The starting design is a 68-residue minibinder that lays its second and third helices against 8-oxo-dGTP diphosphatase from Caudoviricetes, covering a patch of strands, a short helix and nearby loops.

Target sequence: MEKRGVYAIIRNTATGDVLLARRSAKVNNAGTWNLPGGRLDSGEKAAVALRRELAEELGWHTIKSEPWKRIKADKLDADRVYVLINLTHVPPITLNDEHDRFLWIQPQMLRLFQTNPPTKHFLSTVNVLEVLNHG

Starting design: MREELREKVEKLVKKIKDYNKGDKVLEMIAQHFEALLKSIDNFDEDDLKLLKDYYEEMKKKVEKRISQ

On binder helix 2, Q31 and H32 meet the target strand around L103, while A35 and L36 rest against target F113. Binder F43, in a loop, joins D47, L50 and L51 of helix 3 around target L112. All structures and binding effects here are model predictions, not experimental findings.

## Step 1: L50F and L51Y

Two helix 3 leucines become aromatic. Both touch target L112, and L50 also reaches target R111. Predicted affinity decreases sharply. The model cannot place the variant reliably, perhaps because the rings crowd the target helix. The starting sequence remains the working design.

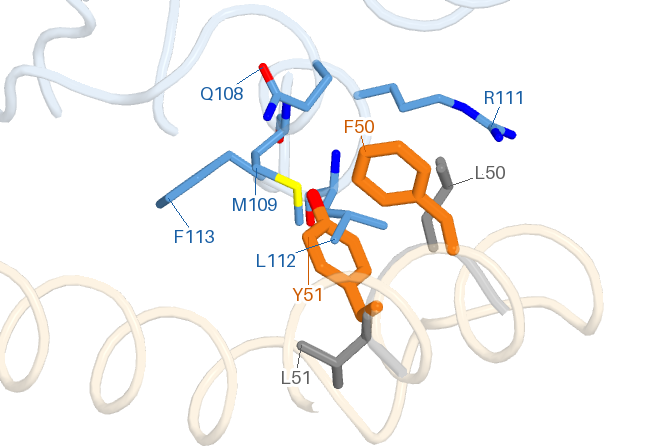
L50F and L51Y laid onto the earlier pose near target R111 and L112, with old side chains gray, new ones orange and target residues blue. Only one of the repeated predictions is pictured each time, with dashes for its possible hydrogen bonds; only those that persist from model to model count as bonds in the text.

## Step 2: L51I and Y54F

L51, against target L112, has its branch moved toward the backbone, and Y54, against target M109, loses its hydroxyl. The pair is expected to reduce affinity greatly and is dropped. No dependable pose emerges, so contacts cannot explain the cost of such modest substitutions.

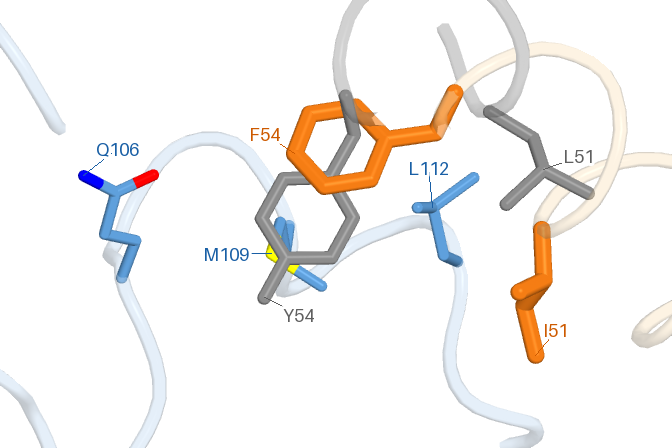
L51I and Y54F beside target Q106, M109 and L112.

## Step 3: M28N and H32A

On helix 2, M28 has no stable target contact, while H32 lies against target L103 and I105 and hydrogen-bonds to the backbone of W104. Replacing both is predicted to improve binding greatly, and this becomes the working design.

N28 now meets target L103 and W104 and takes over the backbone bond, while A32 only grazes the surface. Binder Q31 gains a bond to the target's F102 backbone, and binder Y54 reaches target I105 and Q106. Less bulk at 32 may let both helices settle, though the substitutions share the credit.

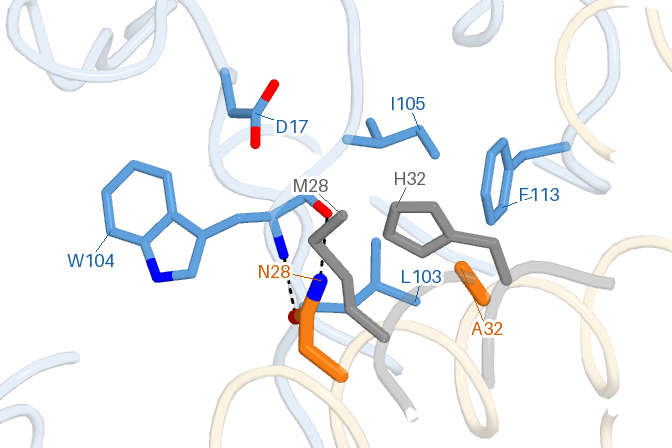
M28N and H32A near target L103, W104, I105 and F113.

## Step 4: Q31I and L50E

Besides its backbone bond, Q31 touches target W33, R101 and L103. L50 lies against target Q108, M109 and L112. With both substituted, predicted affinity increases, and the pair is carried forward.

I31 loses the bond, but both new residues keep their packing partners, and binder L36 gains target M109. Isoleucine plausibly suits the nonpolar surface of target W33 and L103, although the glutamate may contribute too.

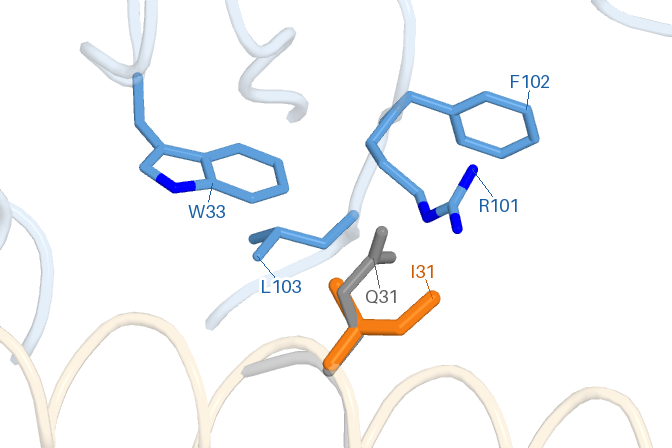
Q31I among target W33, R101, F102 and L103.

## Step 5: D46E and E50W

On helix 3, D46 only brushes target R111, while E50 spans target Q108, M109 and L112. The variant is far less likely to bind, by the model, and is set aside.

E46 has no lasting contact, and W50 retains only target Q108. Binder N28 loses target W104, and binder S39 switches its hydrogen bond from target Q114 to the L112 backbone. The bulky indole may be displacing the binder.

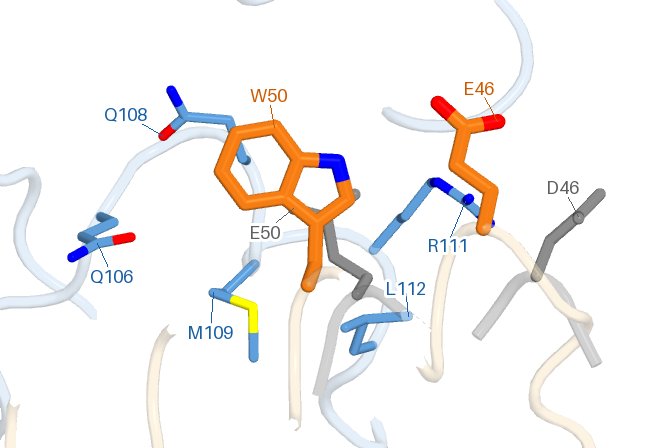
D46E and E50W facing target Q108, M109, R111 and L112.

## Step 6: I31M and K38Y

I31 sits on target W33, R101 and L103, and K38, further along helix 2, is near the like charge of target R22. Predicted affinity hardly moves, so the working design stands. M31 loses target L103, while Y38 removes the charge and touches target Q114. These effects may be small or may cancel.

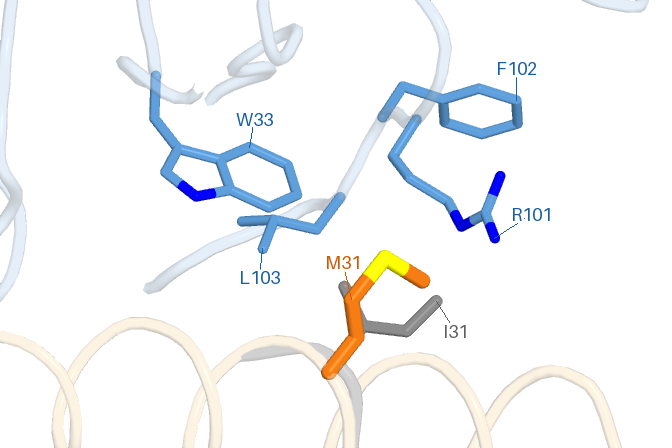
I31M beside target W33, R101 and L103.

## Step 7: L36W and S39N

On helix 2, L36 contacts target M109, L112 and F113, and S39 hydrogen-bonds to target Q114. The substitutions are expected to leave affinity about the same and are not kept.

W36 holds the same partners, suggesting room for a ring. N39 touches target Q114 and bonds to the L112 backbone. Binder N28 loses its bond to target W104 without evident net cost.

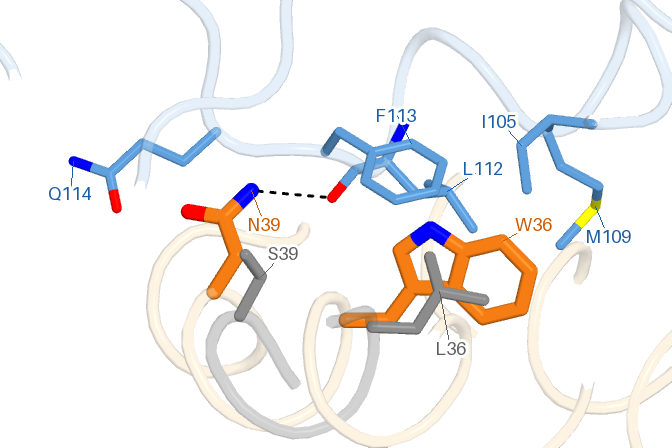
L36W and S39N with target M109, L112, F113 and Q114.

## Step 8: K38A and E50L

K38 gives up its charge near target R22, and E50, against target Q108, M109 and L112, returns to leucine. Predicted binding is essentially unchanged, and neither substitution is adopted.

A38 makes no steady contact, and L50 keeps the glutamate's partners. This hints that Q31I mattered more in step 4, though K38A clouds the comparison.

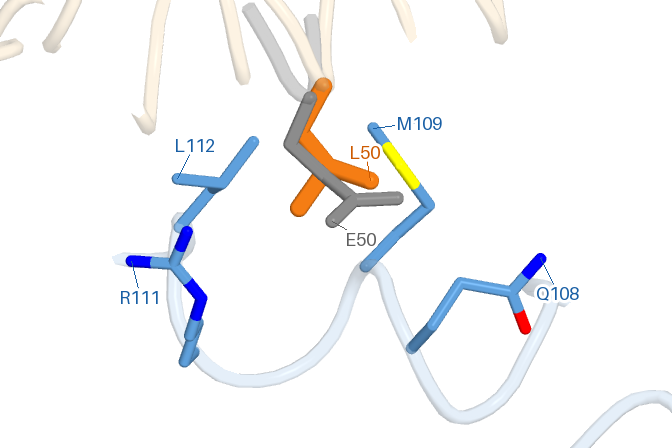
E50L against target Q108, M109 and L112.

## Step 9: N28L and A32G

N28 touches target L103 and W104 and bonds to the latter's backbone, while A32 skims target L103, I105 and F113. The pair is predicted to impair binding severely and is discarded.

L28 keeps only target L103, and G32 loses target I105. Leucine may fit poorly beside the polar strand backbone, and glycine may loosen helix 2.

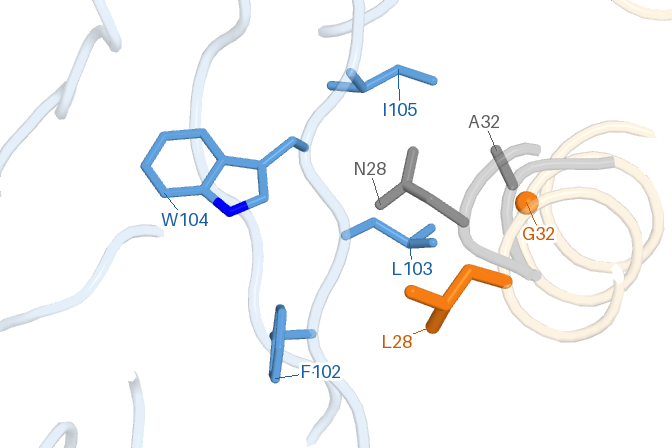
N28L and A32G along target L103, W104 and I105.

## Step 10: N28F and L36F

Phenylalanine replaces both N28, at target L103 and W104, and L36, at target M109, L112 and F113. Predicted affinity decreases steeply, so the working design stays.

F28 lies along target F102, L103 and W104 without the backbone bond, and F36 keeps the leucine's partners. Since position 36 accepted tryptophan, the ring at 28 is the likelier cause.

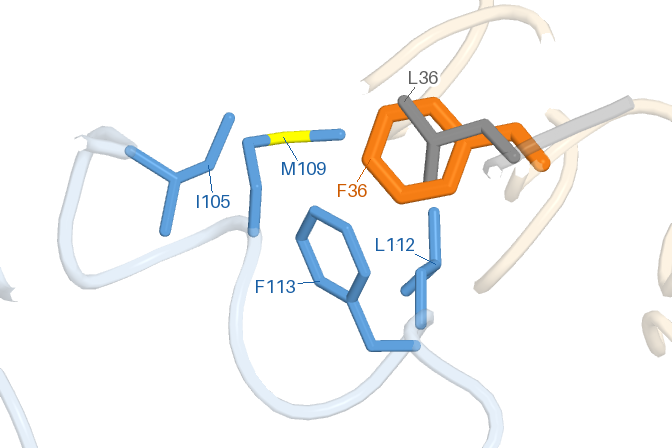
L36F beside target M109, L112 and F113.

## Step 11: K21L and N28D

K21 sits in a binder loop with no regular target contact, and N28 is bonded to target W104. This variant is about as likely to bind, by the model, and is not taken forward.

L21 finds no partner, and D28 touches only target L103. Aspartate closely matches asparagine in shape, so being short and polar may matter more here than the bond itself.

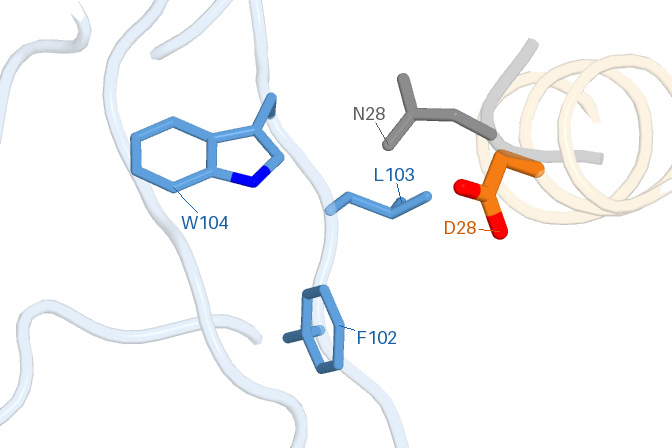
N28D near target F102, L103 and W104.

## Step 12: K38T and Y54F

K38 neighbors target R22, and Y54 covers target I105, Q106 and M109. Substituting both leaves predicted affinity roughly level and the working design in place.

T38 grazes target Q114, and F54 retains the tyrosine's contacts. The hydroxyl looks dispensable, which casts suspicion on L51I in step 2, although that was a different background.

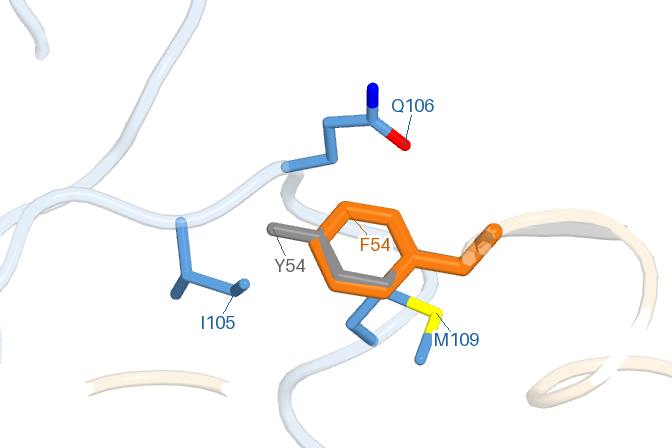
Y54F against target I105, Q106 and M109.

## Step 13: A35I and K38H

A35 nestles against target W33 and F113, a helical turn from binder K38 and its target neighbor R22. The substitutions are expected to reduce affinity substantially and are dropped.

I35 keeps the alanine's partners and H38 has none, but binder N28, I31 and L36 all lose some packing. Other replacements at 38 were tolerated, so isoleucine probably props helix 2 away from the target.

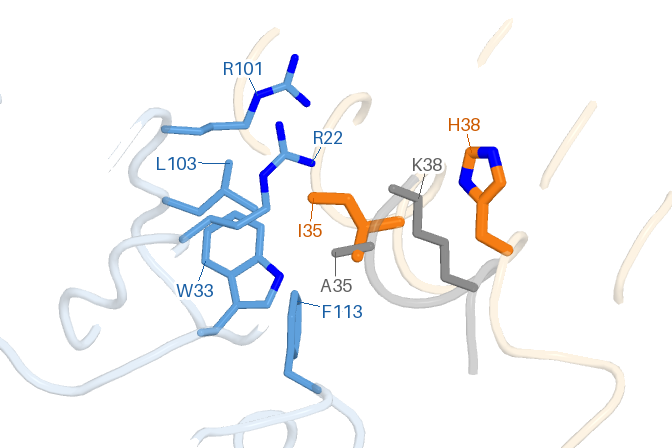
A35I and K38H near target R22, W33 and F113.

## Step 14: D47Y and L51I

D47 forms a salt bridge with target R111 and touches L112, while binder L51 lightly contacts target M109 and L112. Predicted affinity decreases by a wide margin, and neither substitution stays.

Y47 bonds to the target's Q108 backbone, and both new residues press against the target helix. However, the bridge is gone, binder N28 loses target W104, and binder I31 loses target L103. Extra packing here may come at the expense of helix 2.

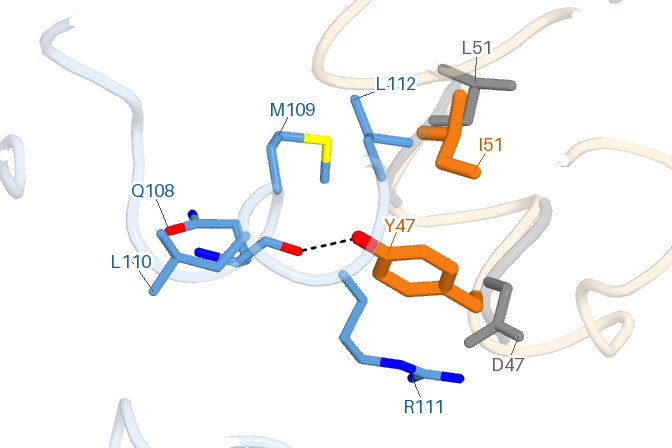
D47Y and L51I near target Q108, R111 and L112, with the old binder laid onto the new pose.

## Step 15: N28Q and E57Y

N28 bonds to the target's W104 backbone, and E57, on helix 3, bonds to target Q106. Changing both is predicted to impair binding, so the working design holds.

Q28 bonds to the backbone of target F102 instead, and Y57 touches target Q106 without a hydrogen bond. The longer amide, the lost bond at 57 or both could be responsible.

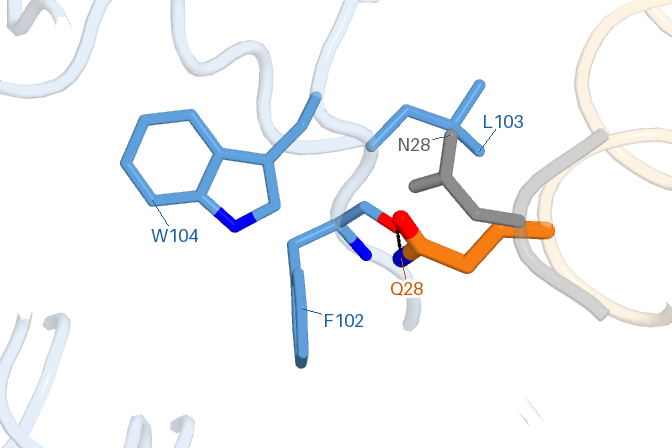
N28Q alongside target F102, L103 and W104.

## Step 16: A32W and Y54Q

A32, just within reach of target L103, I105 and F113, grows a large ring, while Y54 loses the ring that covers target I105, Q106 and M109. By the model, binding becomes far less likely, and the variant is set aside. It has no reliable pose, but crowding at 32 and lost packing at 54 are plausible causes.

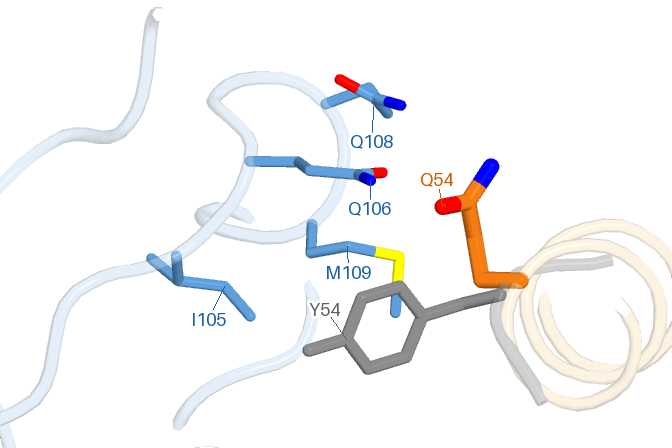
Y54Q laid onto the earlier pose near target I105, Q106 and M109.

## Step 17: A32E and Y54N

A32 gains a charge beside nonpolar target L103, I105 and F113, and Y54 shrinks to an amide beside target M109. The pair is expected to reduce affinity sharply and is not kept.

The binder adopts a different pose, with both new residues on target L112. These polar groups may suit the original, largely hydrophobic site poorly.

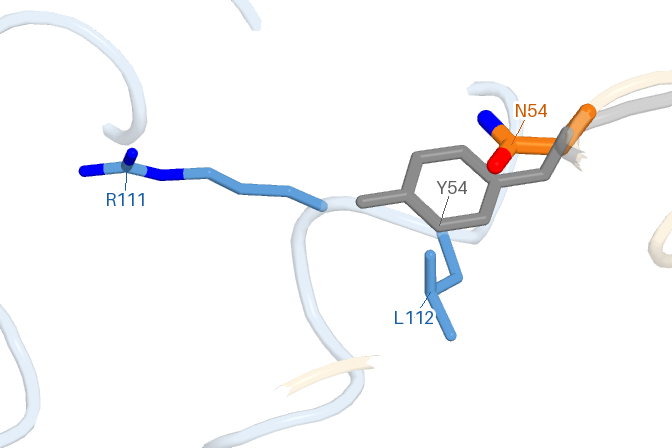
Y54N near target R111 and L112, with the old binder laid onto the new pose.

## Step 18: N28M and D47I

Nonpolar residues replace N28, bonded to target W104, and D47, paired with target R111. Predicted affinity decreases greatly.

The binder sits differently, with I47 on target W33, R101 and L103, and M28 brushing target R111 and L129. Losing polar contacts on both helices may remove what orients it.

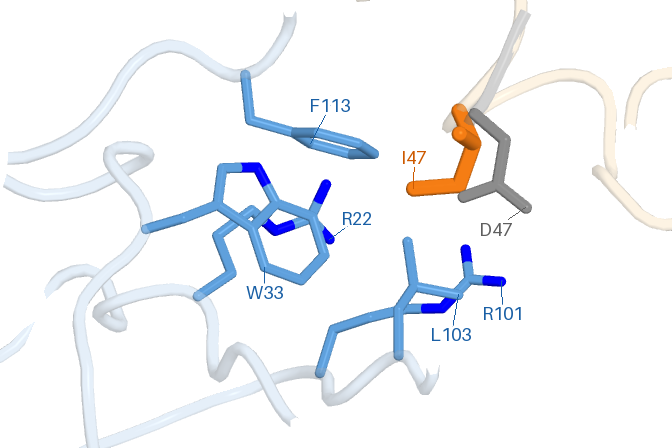
D47I near target W33, R101 and L103, with the old binder laid onto the new pose.

## What the predictions favor

The best design overall is the one from step 4, carrying M28N, Q31I, H32A and L50E. It is predicted to bind far better than the start, with a confidently modelled interface.

Final design: MREELREKVEKLVKKIKDYNKGDKVLENIAIAFEALLKSIDNFDEDDLKELKDYYEEMKKKVEKRISQ

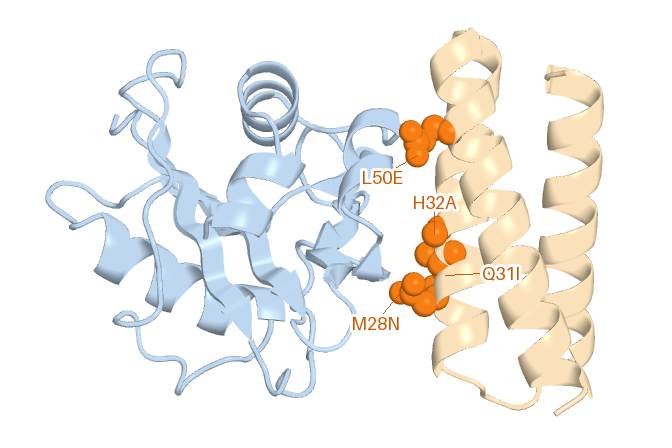
The final complex, with the target pale blue, the binder pale orange and side chains that differ from the start as orange spheres.

On binder helix 2, the predictions favor a short polar residue at 28 beside target W104, a nonpolar one at 31 against target W33, and alanines at 32 and 35, where space appears tight. Position 36 accepts leucine or a larger hydrophobic side chain, and 38 is permissive.

On helix 3, they favor aspartate at 47 to pair with target R111, leucine or glutamate at 50, leucine at 51 and an aromatic ring at 54 over target M109. Binder F43 packs beside target L112, while binder S39 and E57 add hydrogen bonds.

The predictions disfavor long or greasy residues at 28, bulk at 32, 35 or 50, glycine or glutamate at 32, amides at 54, and loss of the charge at 47. Because the substitutions came in pairs, each of these single-position preferences is an inference.